# A nanobody against an mRNA interferase

The target is an mRNA interferase, an RNA-cleaving enzyme, from the Terrabacteria group of bacteria. The site spans its N-terminal tail, several strands, a short helical stretch and the neighbouring loops.

Target sequence: MSAARPLLRRGHIVLVDLDPTVGSEAAKTRPAIVVGNNTANAAASRSERGVITVVPLTSNTGRVHEFQVLVTARESGLPRDSKAQAEQVRTVAVSRVTSVVGWLGAEQMGAVDDALRLHLAL

Starting nanobody: QVQLQESGGGLVQPGGSLRLSCAASGFTFSKYNMSWVRQAPGEGREWVSYINSDGFNTYYADSVKGRFTIARDNVKNTLYLLMDSLKSDDTAVYYCARVAFDFSGGDYSNGKHVWGQGTQVTVSS

Every structure and outcome here is predicted by computation rather than measured. Residues are numbered sequentially along each chain, not by an antibody scheme. Each mutant is made from the working design, the best nanobody so far, and ranked against it.

At the start, the binder's CDR2 lies along target residues Arg74 to Gly77, CDR3 covers the surface around target Leu15, Pro31 and Pro79, and the framework meets the target's tail.

## CDR3 beside target Thr58 and Ser59

Tyr108Leu replaces a binder ring that rests against target Arg30, Pro31, Thr58, Ser59 and Pro79 and hydrogen-bonds to Ser82 and the Arg80 backbone. The mutant ranks far worse, and no reliable complex is predicted. Leucine has neither the reach nor the hydroxyl of tyrosine, which this arrangement of the loop probably relies on.

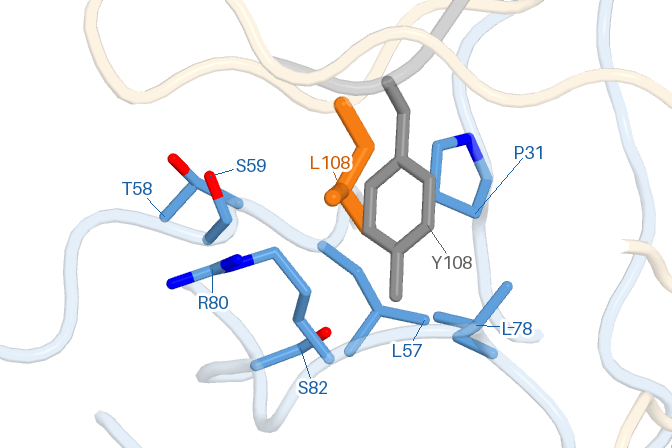
Tyr108Leu near target Pro31, Thr58, Ser59, Arg80 and Ser82, with the old side chain in gray, the new one in orange and target residues in blue. The close-ups each come from a single predicted structure, whose polar contacts are dashed; the discussion ignores those that don't recur across predictions.

Asp107Thr removes a carboxylate that forms a salt bridge with target Arg30 and hydrogen bonds with Thr58 and Ser59. The ranking hardly moves, so Asp107 stays. Threonine finds no steady partner and the binder shifts, bringing its Tyr50 against target Trp103 and its His113 to the target's Val100 backbone. These gains may offset the losses.

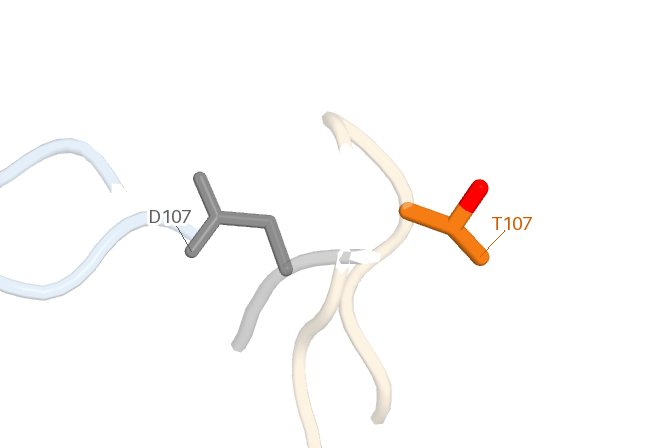
Asp107Thr, with the old binder laid onto the new pose and no target residue close enough to draw.

## CDR2 along the target's short helix

Phe56Gln puts an amide in place of a ring that lies against target Arg74. This ranks worse, leaving the binder's placement uncertain. Glutamine offers arginine neither an aromatic face nor an opposite charge, which may explain the drop.

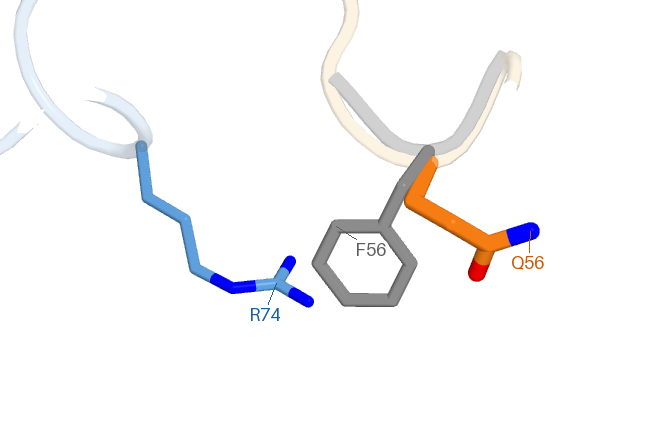
Phe56Gln beside target Arg74.

Asn57His changes the next binder residue, which touches target Arg74 and hydrogen-bonds to its backbone. It also ranks worse and yields no dependable pose. The larger ring plausibly fits poorly where a compact amide reaches the main chain.

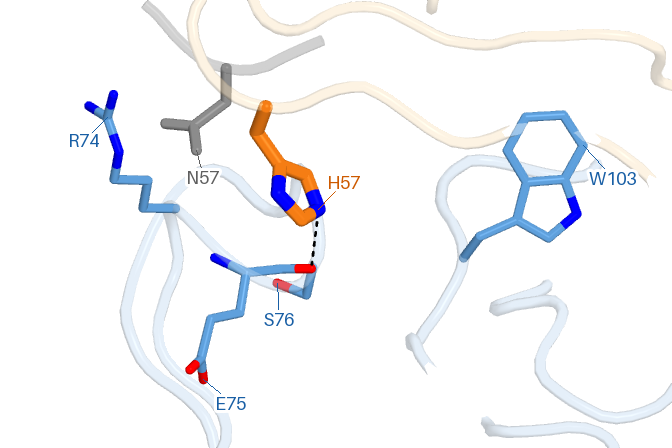
Asn57His with target Arg74, Glu75, Ser76 and Trp103.

Tyr59Arg exchanges a tyrosine that hydrogen-bonds to the backbone of target Arg74, Glu75 and Gly77. The mutant ranks better and becomes the working design. The arginine lies against target Trp103, while binder Trp47 gains a hydrogen bond to the target's Val100 backbone and binder Tyr50 loses one to that of Val101. A cation against an indole ring is a favorable pairing and may account for the gain.

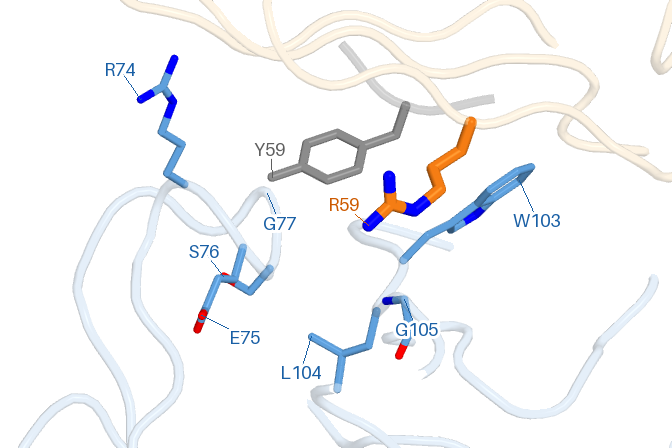
Tyr59Arg with target Arg74 to Gly77 and Trp103 to Gly105.

## CDR3 on the hydrophobic patch

Phe101Leu and Asp102Ile come together. The phenylalanine contacts target Leu15, Pro31, Leu78, Pro79 and Val101, while the aspartate has no steady partner. The pair ranks better, and both are carried forward. Leucine keeps all those contacts except Leu78, isoleucine grazes target Pro79, and binder Arg59 gains a salt bridge with target Glu75. Removing a charge beside a nonpolar patch may help, but neither substitution can be credited alone.

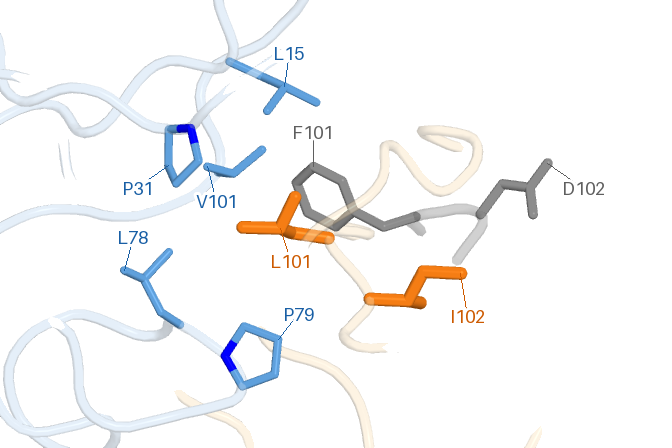
Phe101Leu and Asp102Ile near target Leu15, Pro31, Leu78, Pro79 and Val101, with the old binder laid onto the new pose.

## CDR2 between target Arg74 and Trp103

Phe56Tyr adds a hydroxyl to the ring resting on target Arg74. The two designs rank about level, and Phe56 is retained. Tyrosine makes the same contact, suggesting that the hydroxyl adds little.

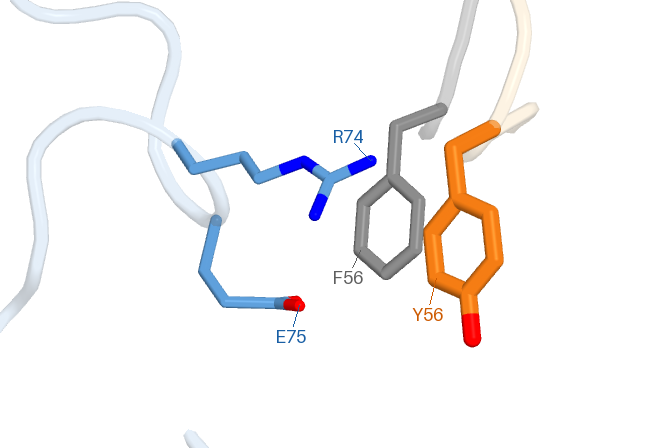
Phe56Tyr beside target Arg74 and Glu75.

Arg59Tyr restores the starting residue where arginine now pairs with target Glu75, lies on Trp103 and hydrogen-bonds to the backbone of both. The reversal ranks worse. Tyrosine bonds to the target backbone from Arg74 to Gly77 and still touches Trp103, but the salt bridge goes, along with some framework contacts to the target's tail. Positive charge appears to be worth more here than additional backbone bonds.

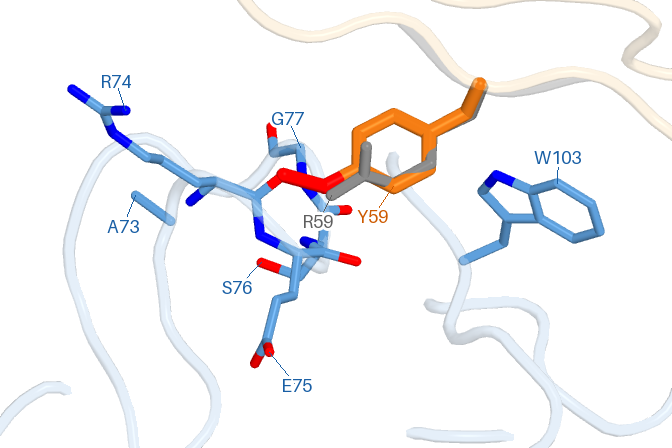
Arg59Tyr with target Ala73 to Gly77 and Trp103, the old binder superposed on the new pose.

## Loop contacts around target Ser59 and Gly77

Asn33Leu and Tyr108Lys alter CDR1 and CDR3 at once. The asparagine hydrogen-bonds to the target's Gly77 backbone; the tyrosine now touches target Pro31, Ser59, Leu78 and Pro79 and bonds to Arg80 and Ser82. This mutant ranks far worse, with no trustworthy model of the complex. Losing either set of hydrogen bonds could be responsible, as could placing a charge among nonpolar residues.

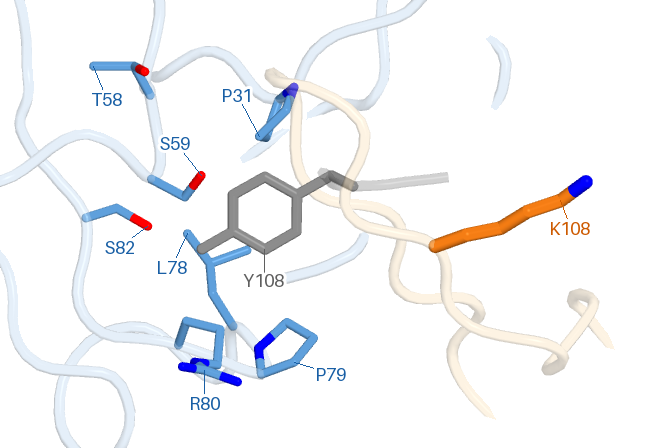
Tyr108Lys laid onto the earlier pose, near target Pro31, Ser59, Leu78, Pro79 and Ser82.

Arg59Ser with Tyr108Pro replaces that same tyrosine and the arginine that engages target Glu75 and Trp103. The result is a far worse ranking, and the binder cannot be placed with confidence. Serine is probably too short to stand in for arginine, and proline may distort CDR3, though the effects cannot be separated.

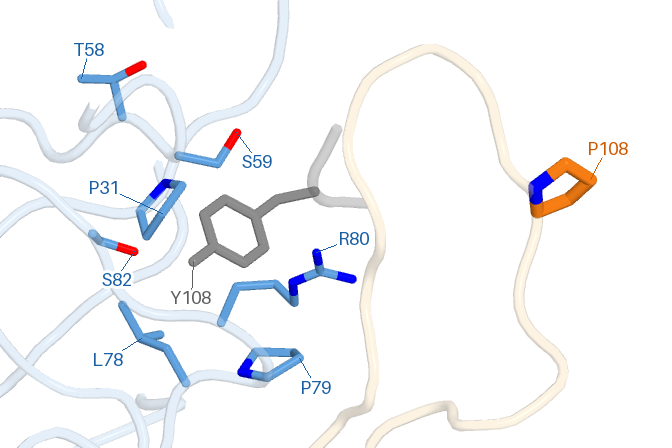
Tyr108Pro laid onto the earlier pose, near target Pro31, Ser59, Leu78, Pro79 and Ser82.

Asn57Lys and Gly106Thr change an asparagine bonded to the target's Arg74 backbone and a glycine that just brushes target Ser59. Together they rank worse. Lysine forms a salt bridge with target Glu75 and threonine makes a backbone hydrogen bond to Ser59, but binder Trp47 loses contact with target Trp103. The new bonds may not repay the loss of the asparagine's fit or the glycine's flexibility.

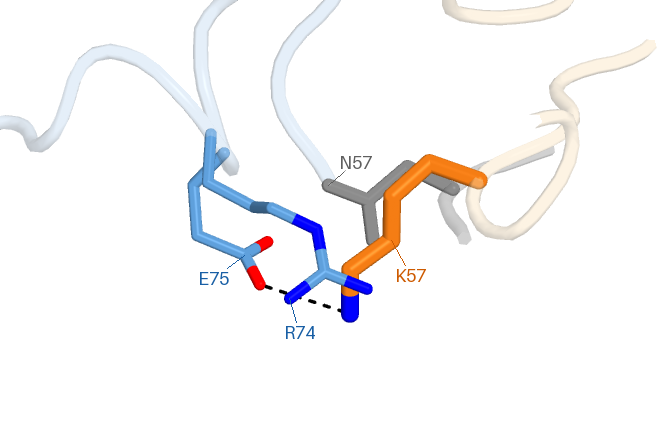
Asn57Lys beside target Arg74 and Glu75.

## CDR3 over the target's strands

Tyr108Asn and His113Thr shorten two binder side chains: the tyrosine lodged among target Pro31, Ser59, Leu78 and Pro79, and a histidine hydrogen-bonded to target Ser99. The mutant ranks better, and both substitutions join the working design.

The pose shifts, leaving the asparagine in only light contact with target Leu15 and Thr29, and the threonine with Ser99. Binder Ile102 settles onto target Leu15 and Val101, while binder Leu101 leaves target Pro79 and Val101. The benefit may come from this reseating of CDR3, which apparently frees it from needing the tyrosine. Which substitution drives it is unresolved.

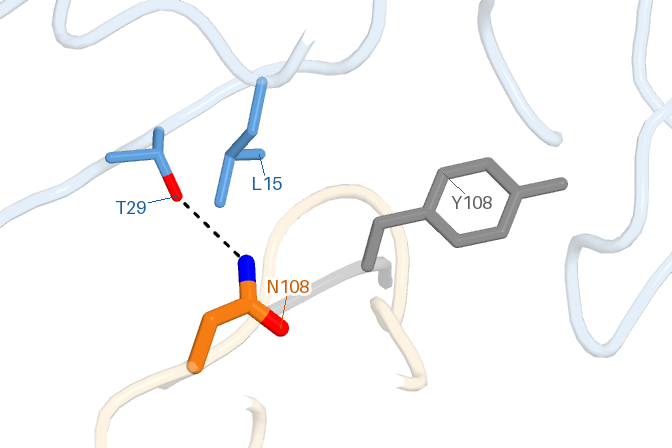
Tyr108Asn near target Leu15 and Thr29, with the old binder laid onto the new pose.

## CDR1 and CDR2

Thr28Pro changes a CDR1 residue with no steady target contact. The ranking is essentially unchanged, and Thr28 remains. Proline also stays clear of the target, which probably explains the indifference; a new salt bridge between binder Glu43 and target Arg46 brings no evident benefit.

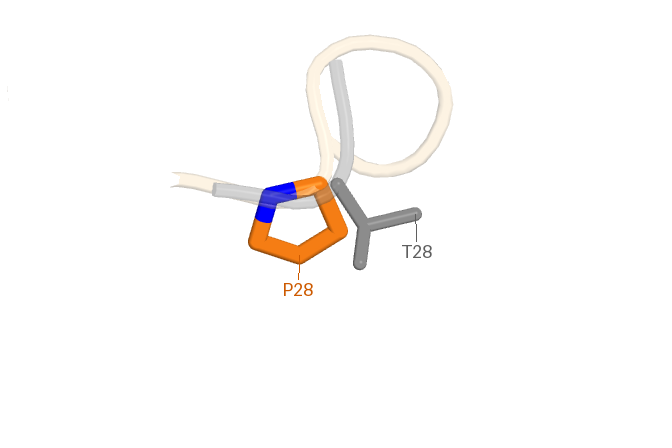
Thr28Pro, with no target residue near enough to be shown.

Asn57Trp and Arg59Phe put aromatic rings in place of the asparagine bonded to the target's Arg74 backbone and the arginine that pairs with target Glu75 and runs along Trp103, Leu104 and Gly105. The combination ranks far worse and gives no convincing pose. Crowding at binder position 57 and lost charge at 59 are both plausible causes, in keeping with the single substitutions there.

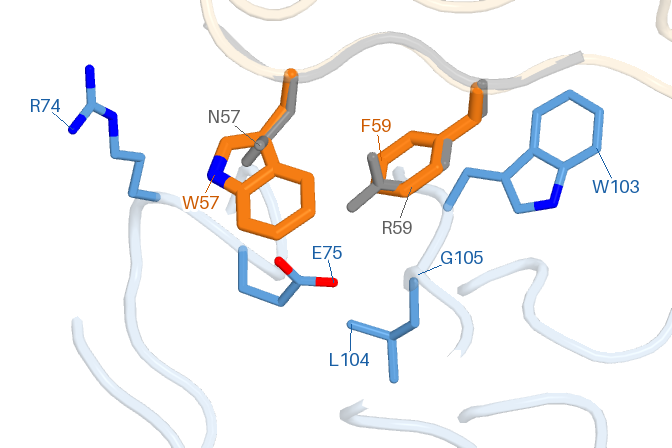
Asn57Trp and Arg59Phe laid onto the earlier pose, with target Arg74, Glu75 and Trp103 to Gly105.

Phe56Asp trades the ring against target Arg74 for a carboxylate. It ranks on a par with the working design and is not adopted. The aspartate makes a salt bridge and a backbone hydrogen bond with Arg74, but binder Asp54 loses its own bridge to that residue. One acid seems simply to take over from another.

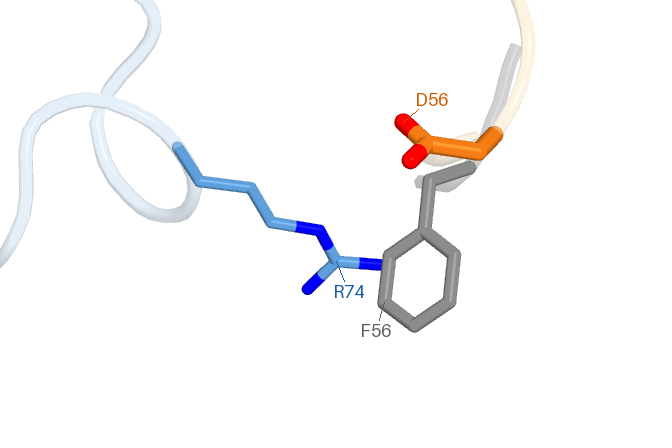
Phe56Asp beside target Arg74.

Asn33His and Gly106Asp replace the asparagine bonded to the target's Gly77 backbone and a glycine that now has no steady contact. This pair ranks worse. Histidine keeps the bond and presses against Gly77, aspartate finds no partner, and binder Ile102 gains contact with target Leu78. The contacts do not explain the decline.

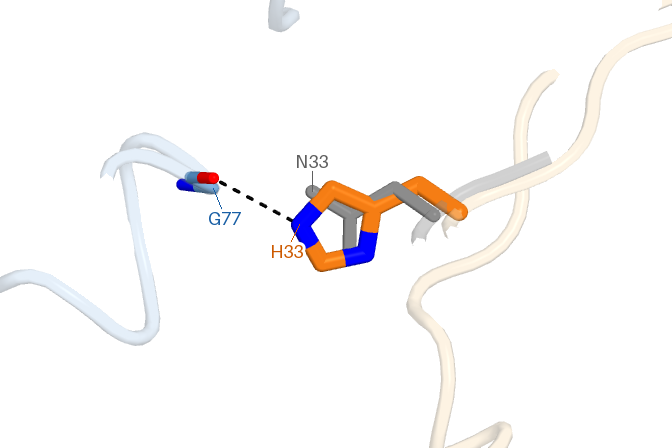
Asn33His beside target Gly77.

## The whole interface

The best design carries Tyr59Arg, Phe101Leu, Asp102Ile, Tyr108Asn and His113Thr. It ranks far better than the start, and its interface is predicted with confidence.

Final nanobody: QVQLQESGGGLVQPGGSLRLSCAASGFTFSKYNMSWVRQAPGEGREWVSYINSDGFNTRYADSVKGRFTIARDNVKNTLYLLMDSLKSDDTAVYYCARVALIFSGGDNSNGKTVWGQGTQVTVSS

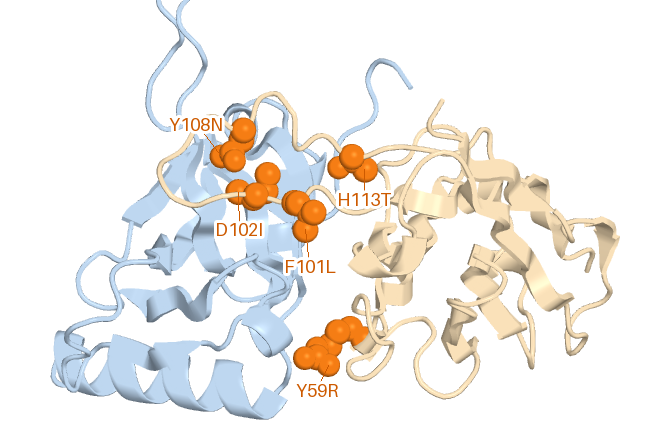
The final complex, with the target in pale blue, the binder in pale orange and side chains that differ from the start as orange spheres.

In CDR2, the predictions favor arginine at binder position 59, where it reaches both target Glu75 and Trp103, and a compact asparagine at 57 for the target's Arg74 backbone. Binder position 56 accepts an aromatic ring or an aspartate facing Arg74.

In CDR3, they favor nonpolar side chains at 101 to 103, with binder Ile102 on target Leu15 and Val101 and binder Phe103 on target Pro79. The small polar residues Asn108 and Thr113 are supported only as a pair.

Other binder contacts complete the modelled interface without having been tested individually. Asn33 bonds to target Gly77, Trp47 and Tyr50 flank target Trp103, Val99 meets target Val101, and Arg45, Tyr95 and Trp115 hold the target's tail.

The predictions argue against glutamine at binder position 56, larger residues at 57, giving up Arg59, and leucine at 108. Lysine or proline at 108 and replacements for Asn33 or Gly106 also warrant caution, although the evidence against them comes only from paired substitutions.